# Mutations in an antibody Fv directed at a ChrB C-terminal domain-containing protein

The target is a bacterial ChrB C-terminal domain-containing protein.

Target sequence: MKWVTWENVGVDRMACAWLIRRFIDENAQFLFVPAGSDQLPQDAEGFDIPGTPYSHYRGHCSFHTLLHSFGLKDPVLHRLSRIVDEADTLQEIMLEPIAAGLDAICQGLRMTSDNDHEALEKGYMICEALYVQLAVEDLPAPGRSRV

Starting Fv, numbered sequentially along each chain: VH: EVQLQQSGPELVKPGASVKMSCKASGYTFTDNPMHWVKQKPGQGLEWIGYIYPETDWTKYNEKFKGKATLTSDKSSSTAYMELSSLTSEDSAVYYCARGRHLQYWGQGTLVTVSA VL: DIVMTQSPATLSVTPGDRVSLSCRASQSVKNYPHWYRQKSHESPRLLIKYVFLLESGIPSRFSGSGSGSDFTLSINSVEPEDVGVYYCQNNRESLITFGSGTKLEIK

This is the structural model for those sequences.
Amino acid sequence: MKWVTWENVGVDRMACAWLIRRFIDENAQFLFVPAGSDQLPQDAEGFDIPGTPYSHYRGHCSFHTLLHSFGLKDPVLHRLSRIVDEADTLQEIMLEPIAAGLDAICQGLRMTSDNDHEALEKGYMICEALYVQLAVEDLPAPGRSRV
Amino acid sequence: EVQLQQSGPELVKPGASVKMSCKASGYTFTDNPMHWVKQKPGQGLEWIGYIYPETDWTKYNEKFKGKATLTSDKSSSTAYMELSSLTSEDSAVYYCARGRHLQYWGQGTLVTVSA
Amino acid sequence: DIVMTQSPATLSVTPGDRVSLSCRASQSVKNYPHWYRQKSHESPRLLIKYVFLLESGIPSRFSGSGSGSDFTLSINSVEPEDVGVYYCQNNRESLITFGSGTKLEIK
Repeated sequence: MKWVTWENVGVDRMACAWLIRRFIDENAQFLFVPAGSDQLPQDAEGFDIPGTPYSHYRGHCSFHTLLHSFGLKDPVLHRLSRIVDEADTLQEIMLEPIAAGLDAICQGLRMTSDNDHEALEKGYMICEALYVQLAVEDLPAPGRSRV
Repeated sequence: EVQLQQSGPELVKPGASVKMSCKASGYTFTDNPMHWVKQKPGQGLEWIGYIYPETDWTKYNEKFKGKATLTSDKSSSTAYMELSSLTSEDSAVYYCARGRHLQYWGQGTLVTVSA
Repeated sequence: DIVMTQSPATLSVTPGDRVSLSCRASQSVKNYPHWYRQKSHESPRLLIKYVFLLESGIPSRFSGSGSGSDFTLSINSVEPEDVGVYYCQNNRESLITFGSGTKLEIK
């Protein structure tokens, strides 16, 4: 399936692309349009584009919206959602010390990448590594494992 | 070895249109925006706009809306710019440039508008 | 729109001189500006990204500094090959604006 977002990807769109390909649509193809575009390609689903279903909602980042819209219950994903919220939006309470570091890395990946496809590819690696590390930190709680 | 090969010089009359090309090689054409930049003789650089070949979506400097039209052909890895209703103010070298930082430039296409 | 004002318009120097080229934005552009050099009859060449990051293959005598609205390109010891016109460029908010340029000449 085709997924489209605005150019110059940062932490939220990098995390969204990882979430989509990893857990929602393993055959995702990502497309980019100029920032501020008000029209989308006909056969593509928008993400992190204001006014579309998978965008910032009620003070939460687009990653959060995707996570809830697709009914993903994995507690590690919900913690990652808080990290991305704090990295990408103004939050009243900051609980995730890694959020500022993640934002800084993703800004650097944007700056050093020649295009958004390259930036997403690098961001995918960072999000995958962080997801695995967070899952290990939650081991071994008696009872329910992380999904 | 990113290379941008632009079409040759154009001598055109006022009121006409001209279409120039920028053929890309050495990278994935559809992954990168293609920018166009104007430079009048002895003057500075002026950004015209860009196209995303993957989607054919464009963004223009307001100054060039209605003057310049950007298109692309994915099968030939070629970007195009058409200039309409030419006047002497359109006499310039036009560059294509690739990527977020305009790090790769074509050699330029000279357009001369002469009666 | 953001206007990028460069000064001086022309700078005539002797090889070995240290020079500084100024670029001022009409409003804050954070650390987005890039610097380009255009030699006579050539395409522009990217020298510096994001105020201070030298592009691969650019000699270390080039450096950039500044933040917000005031930016400087410095050449520690000018060489004859450095002749050309230098442009600063803003790309904040995906709207590209070039400065008016500084022409560097050798006496």

All structures and binding effects described here are computed predictions, and none has been measured.

1. The first design carries VH G99R in CDR-H3, where the glycine only grazes target Asp114. With this mutation, the binder is predicted to end up binding far worse than the starting Fv. No reliable pose emerges, so the cause is uncertain, although a long side chain may be hard to fit into this loop.

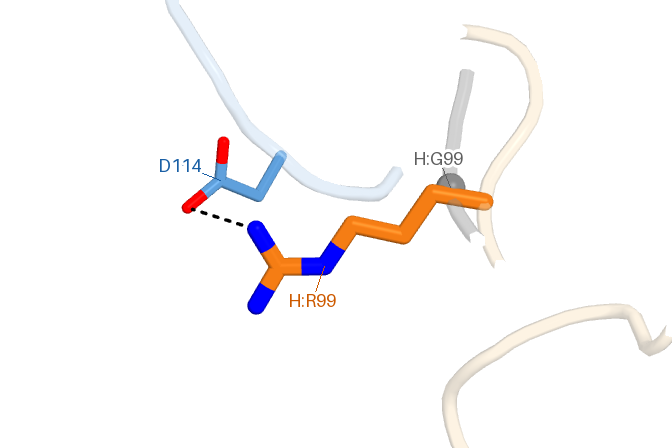
VH G99R beside target Asp114, with the old side chain in gray, the new one in orange and the target residue in blue. Each close-up shows one of several predicted models, with close polar atoms joined by dashes; a bond that most other predictions lack is treated as absent in the text.

2. VL R92L replaces a CDR-L3 arginine that has no consistent contact with the target. For predicted binding, the mutation is inconsequential. Leucine also fails to engage the target, and a hydrogen bond from VH Arg100 to the backbone of target Ser113 disappears without evident cost.

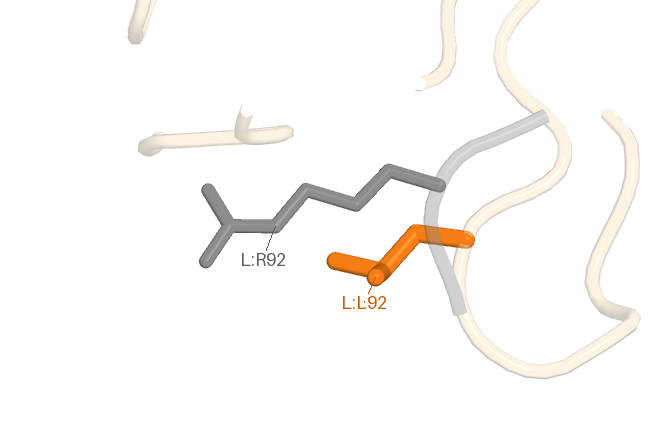
VL R92L, with no target residue near enough to be drawn.

3. VH G99T puts threonine in place of the glycine that brushes target Asp114. The resulting binder is a predicted hit comparable to the starting Fv. Threonine packs against Asp114, while VH Arg98 loses its salt bridge to that residue, so the gain and loss may cancel.

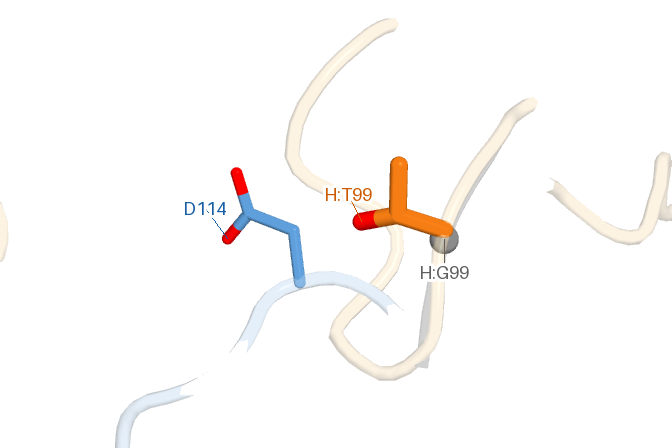
VH G99T beside target Asp114.

4. VH Y50W alters a CDR-H2 tyrosine that hydrogen-bonds to target Glu7 and lies against both it and target Pro34. Under this mutation, modelled binding is far worse. The complex cannot be placed with confidence; plausibly, the larger ring fits poorly and cannot stand in for the tyrosine hydroxyl.

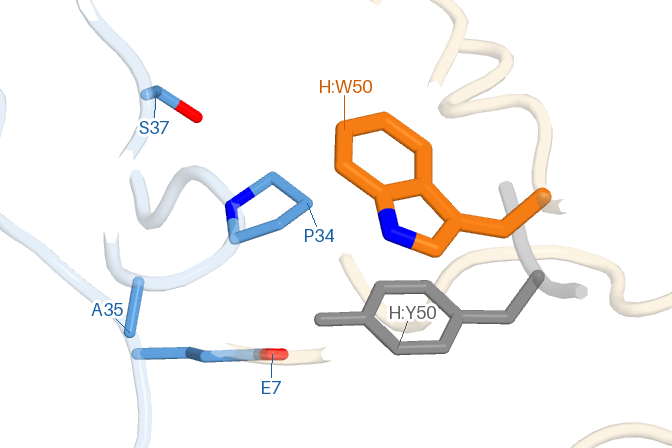
VH Y50W with target Glu7, Pro34, Ala35 and Ser37.

5. VH D31E/R100K changes two loops. In CDR-H1, Asp31 rests against target His117. In CDR-H3, Arg100 forms a salt bridge with target Asp116, packs against target Arg110, and hydrogen-bonds to target Asn8 and the target backbone at Arg110, Ser113 and Asp114. Predicted affinity afterwards stands level with that of the starting Fv. VH Glu31 still meets His117, but VH Lys100 keeps only the bond to the Arg110 backbone, and the VH Arg98 salt bridge is lost. The contacts do not explain why this costs so little.

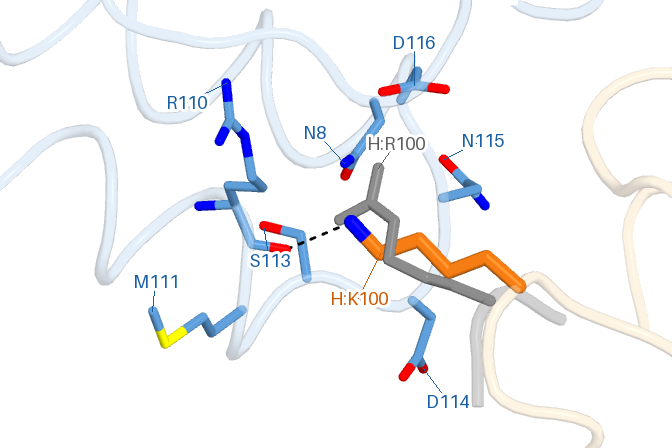
VH R100K with target Asn8, Arg110, Ser113, Asp114 and Asp116.

6. VL Y32F removes the hydroxyl from a CDR-L1 tyrosine that makes no lasting target contact. The binder is expected to end up binding about as well as before. Phenylalanine is equally uninvolved, which suggests that the hydroxyl contributes little.

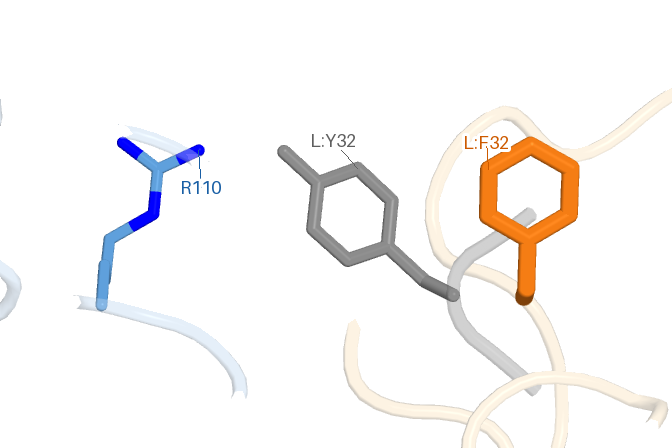
VL Y32F near target Arg110.

7. VH N32Q/K59F replaces a CDR-H1 asparagine that touches and hydrogen-bonds to target Asn115, and a CDR-H2 lysine that lies against target Pro34. For predicted binding, the pair is very harmful. There is no dependable pose to inspect, and neither mutation is tested alone, so the loss cannot be assigned to either.

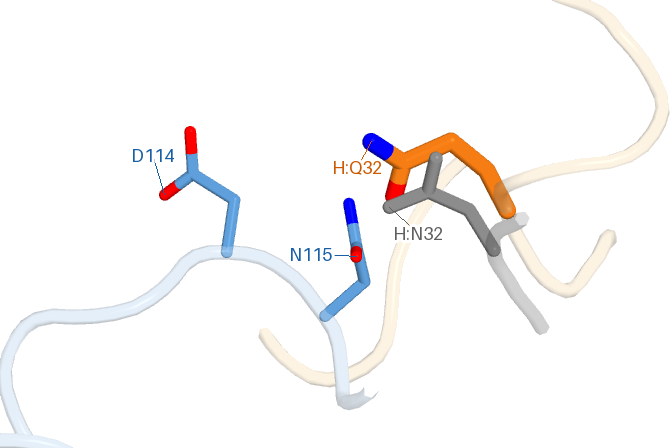
VH N32Q with target Asp114 and Asn115.

8. VH W57F shrinks a CDR-H2 ring that covers target Val33, Pro34, Ser37, Gln39, Leu40 and Pro41. This binder is a stronger predicted hit than the starting Fv and becomes the best design so far. Phenylalanine retains all of those contacts except Ser37. The largely nonpolar patch may accommodate a smaller hydrophobic group more comfortably.

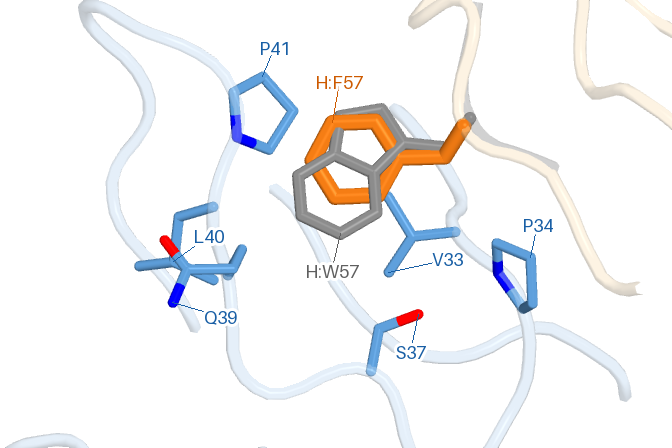
VH W57F with target Val33, Pro34, Ser37, Gln39, Leu40 and Pro41.

9. With VH W57F carried forward, VH D31T replaces the aspartate next to target His117. Under this mutation, computed binding is essentially unaffected, and it is not retained. Threonine maintains the contact, VH Glu54 gains packing against His117, and VH Thr55 gains a hydrogen bond to the backbone of target Phe32, all without clear benefit.

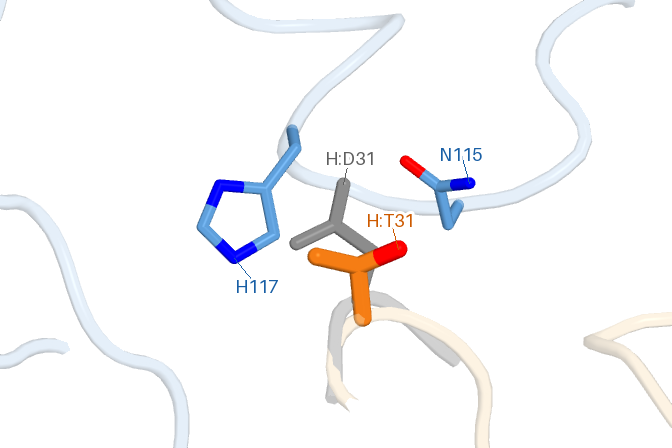
VH D31T with target Asn115 and His117.

10. VH G99R, at the glycine that skims target Asp114, is now made in the VH W57F background. Predicted affinity stands below that of the best design so far. The new arginine packs against Asp114 and forms a salt bridge with it, but VH Arg98 loses its own. Packing of VH Tyr52 against target Val33 and of VH Arg100 against target Asn115 also goes. The added bulk and charge seem to disturb the interface more widely than threonine does.

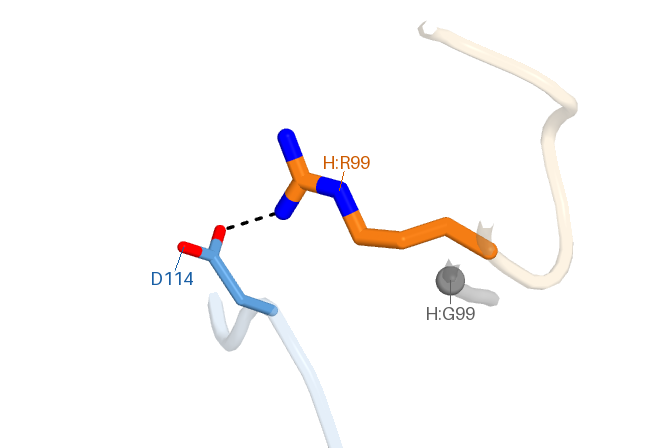
VH G99R next to target Asp114.

11. VH R98Q neutralizes the CDR-H3 arginine that pairs with target Asp114. The binder ends up, by prediction, binding far worse, and no trustworthy pose is found. Loss of charge pairing is a natural explanation, yet designs 3 and 5 lose the salt bridge harmlessly. The arginine may therefore also support the shape or overall charge of the loop.

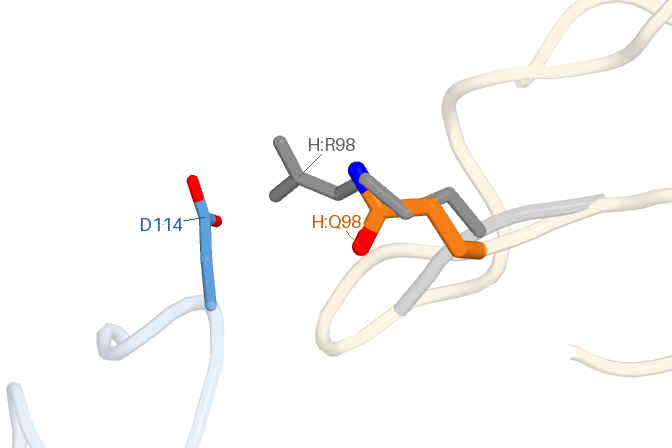
VH R98Q superimposed on the earlier design's pose, with target Asp114.

12. VH D31L substitutes a hydrophobic side chain for the aspartate touching target His117. For modelled binding, the mutation is of little consequence and is left behind. Leucine makes the same contact, suggesting that the negative charge is dispensable and that aliphatic bulk adds little.

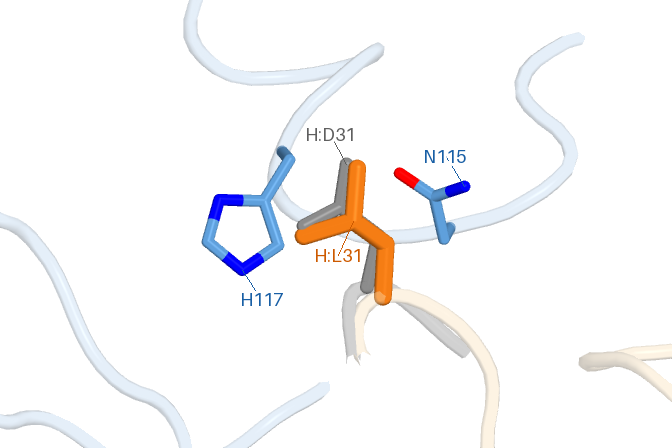
VH D31L with target Asn115 and His117.

13. VH Y50W, now alongside VH W57F, replaces the tyrosine that bonds to target Glu7 and touches target Pro34. The binder is a weaker predicted hit than the best design so far. Tryptophan packs against both residues but lacks the hydrogen bond, while VH Tyr52 loses its bond to Glu7 and its packing against target Glu7 and Val33. The carboxylate probably favors well-placed hydroxyls over a larger ring.

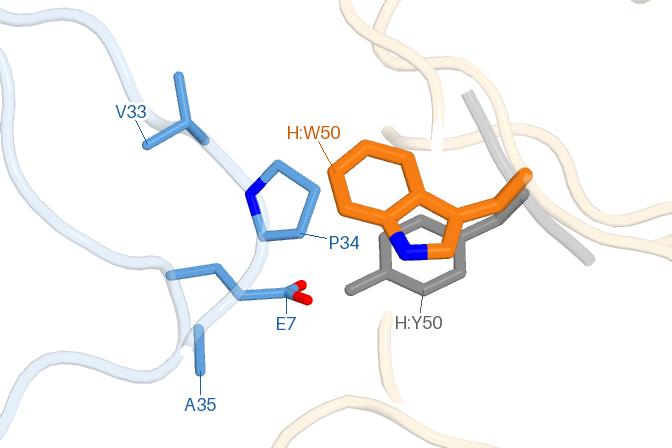
VH Y50W with target Glu7, Val33, Pro34 and Ala35.

14. VL S94Y enlarges a CDR-L3 serine that, in this background, hydrogen-bonds to target Glu7 and Asn8. Under this mutation, predicted binding is about unchanged, so serine stays. Tyrosine instead lies against target Asn8 and Ala35, and VH Arg100 loses its packing against target Asn115. The new surface contact may roughly repay these losses.

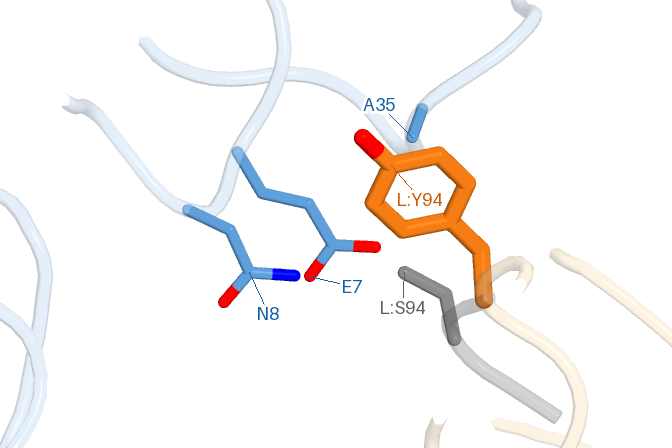
VL S94Y with target Glu7, Asn8 and Ala35.

15. VH Q103N shortens a CDR-H3 glutamine that hydrogen-bonds to target Asp114. Computed affinity stands above that of the best design so far, and the mutation is kept. Asparagine scarcely reaches Asp114, VH Thr55 loses contact with target Val33, and VH Arg100 loses its hydrogen bond to target Asn8. These changes do not account for the gain.

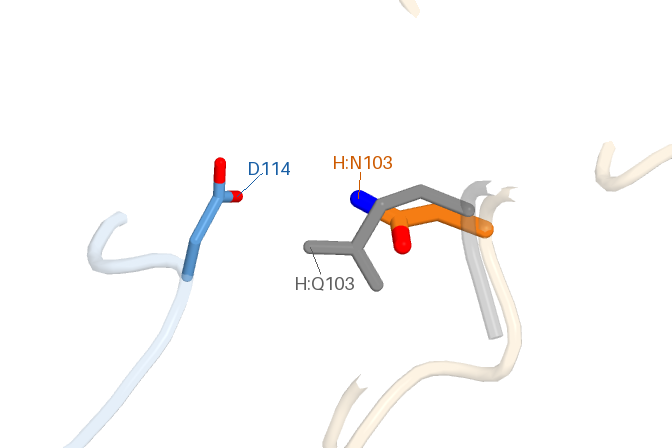
VH Q103N beside target Asp114.

16. VH D31Y, added to VH W57F/Q103N, replaces the aspartate against target His117 with an aromatic residue. The binder is predicted to end up binding better, and tyrosine is carried forward. It packs against His117, VH Tyr52 gains contact with target Phe32, and VH Thr55 touches target Val33 and bonds to the Phe32 backbone. That bond also appears with VH D31T without benefit, so the ring's fit against histidine or the added packing is the likelier cause.

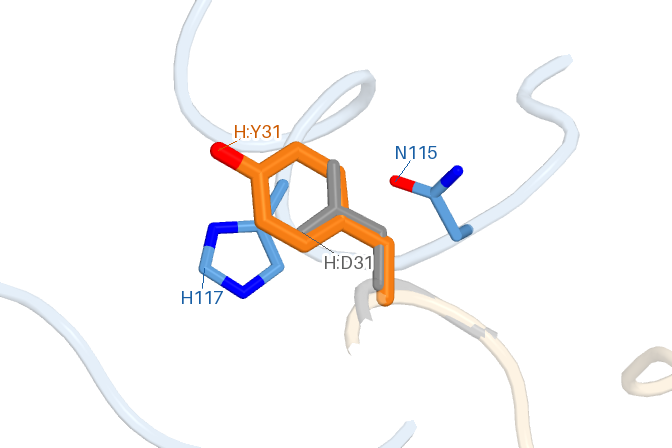
VH D31Y with target Asn115 and His117.

17. VH E54D/F57I alters CDR-H2, where Glu54 touches target Leu31 and hydrogen-bonds to target His117, and VH Phe57 covers target Val33, Pro34, Gln39, Leu40 and Pro41. For predicted binding, the pair is beneficial, and both mutations are kept. Aspartate retains only the Leu31 contact, while isoleucine meets Val33, Pro34 and Gln39. Smaller side chains may let the loop settle better, but the reduced contacts do not establish this, and neither mutation can be credited alone.

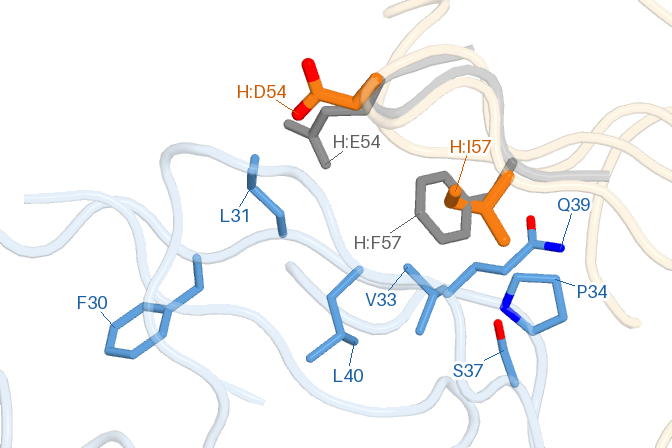
VH E54D/F57I with target Leu31, Val33, Pro34, Gln39 and Leu40.

The best design overall is design 17, which carries VH D31Y/E54D/W57I/Q103N with an unchanged VL. Its interface is modelled with confidence, and it is predicted to bind far better than the starting Fv.

Final sequence: VH: EVQLQQSGPELVKPGASVKMSCKASGYTFTYNPMHWVKQKPGQGLEWIGYIYPDTDITKYNEKFKGKATLTSDKSSSTAYMELSSLTSEDSAVYYCARGRHLNYWGQGTLVTVSA VL: DIVMTQSPATLSVTPGDRVSLSCRASQSVKNYPHWYRQKSHESPRLLIKYVFLLESGIPSRFSGSGSGSDFTLSINSVEPEDVGVYYCQNNRESLITFGSGTKLEIK

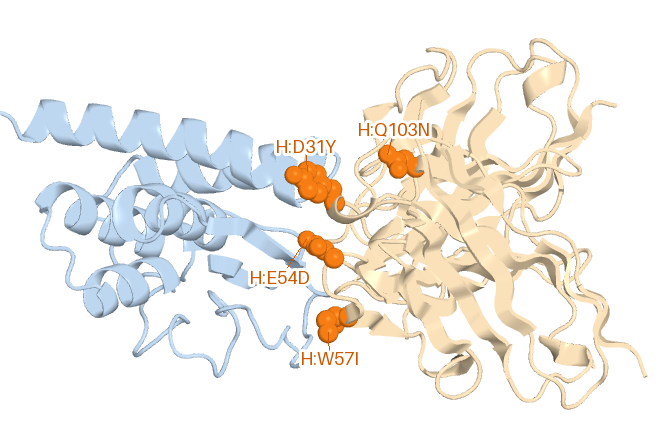
The whole final complex, with the target in pale blue, the binder in pale orange and side chains that differ from the start as orange spheres.

The predictions favor an interface carried mainly by VH. Tyrosines at VH 50 and 52 offer hydrogen bonds to target Glu7 and rings to target Pro34. The target surface from Leu31 to Pro41 is met by VH Asp54, Thr55, Ile57 and Lys59, with a hydrophobic side chain smaller than tryptophan preferred at VH 57. Against target His117, tyrosine is favored at VH 31, where glutamate (tested only in a pair), threonine and leucine are merely tolerated.

Facing target Asp114 and Asp116, the predictions favor a positively charged CDR-H3, with arginine at VH 98 and a basic residue at VH 100. Asparagine is preferred to glutamine at VH 103 and hydrogen-bonds to Asp114 in the final model. VL contributes Tyr50 against target Met111 and Ser94 at target Glu7. The changes to avoid are tryptophan at VH 50, glutamine at VH 98, arginine at VH 99 and the combination VH N32Q/K59F.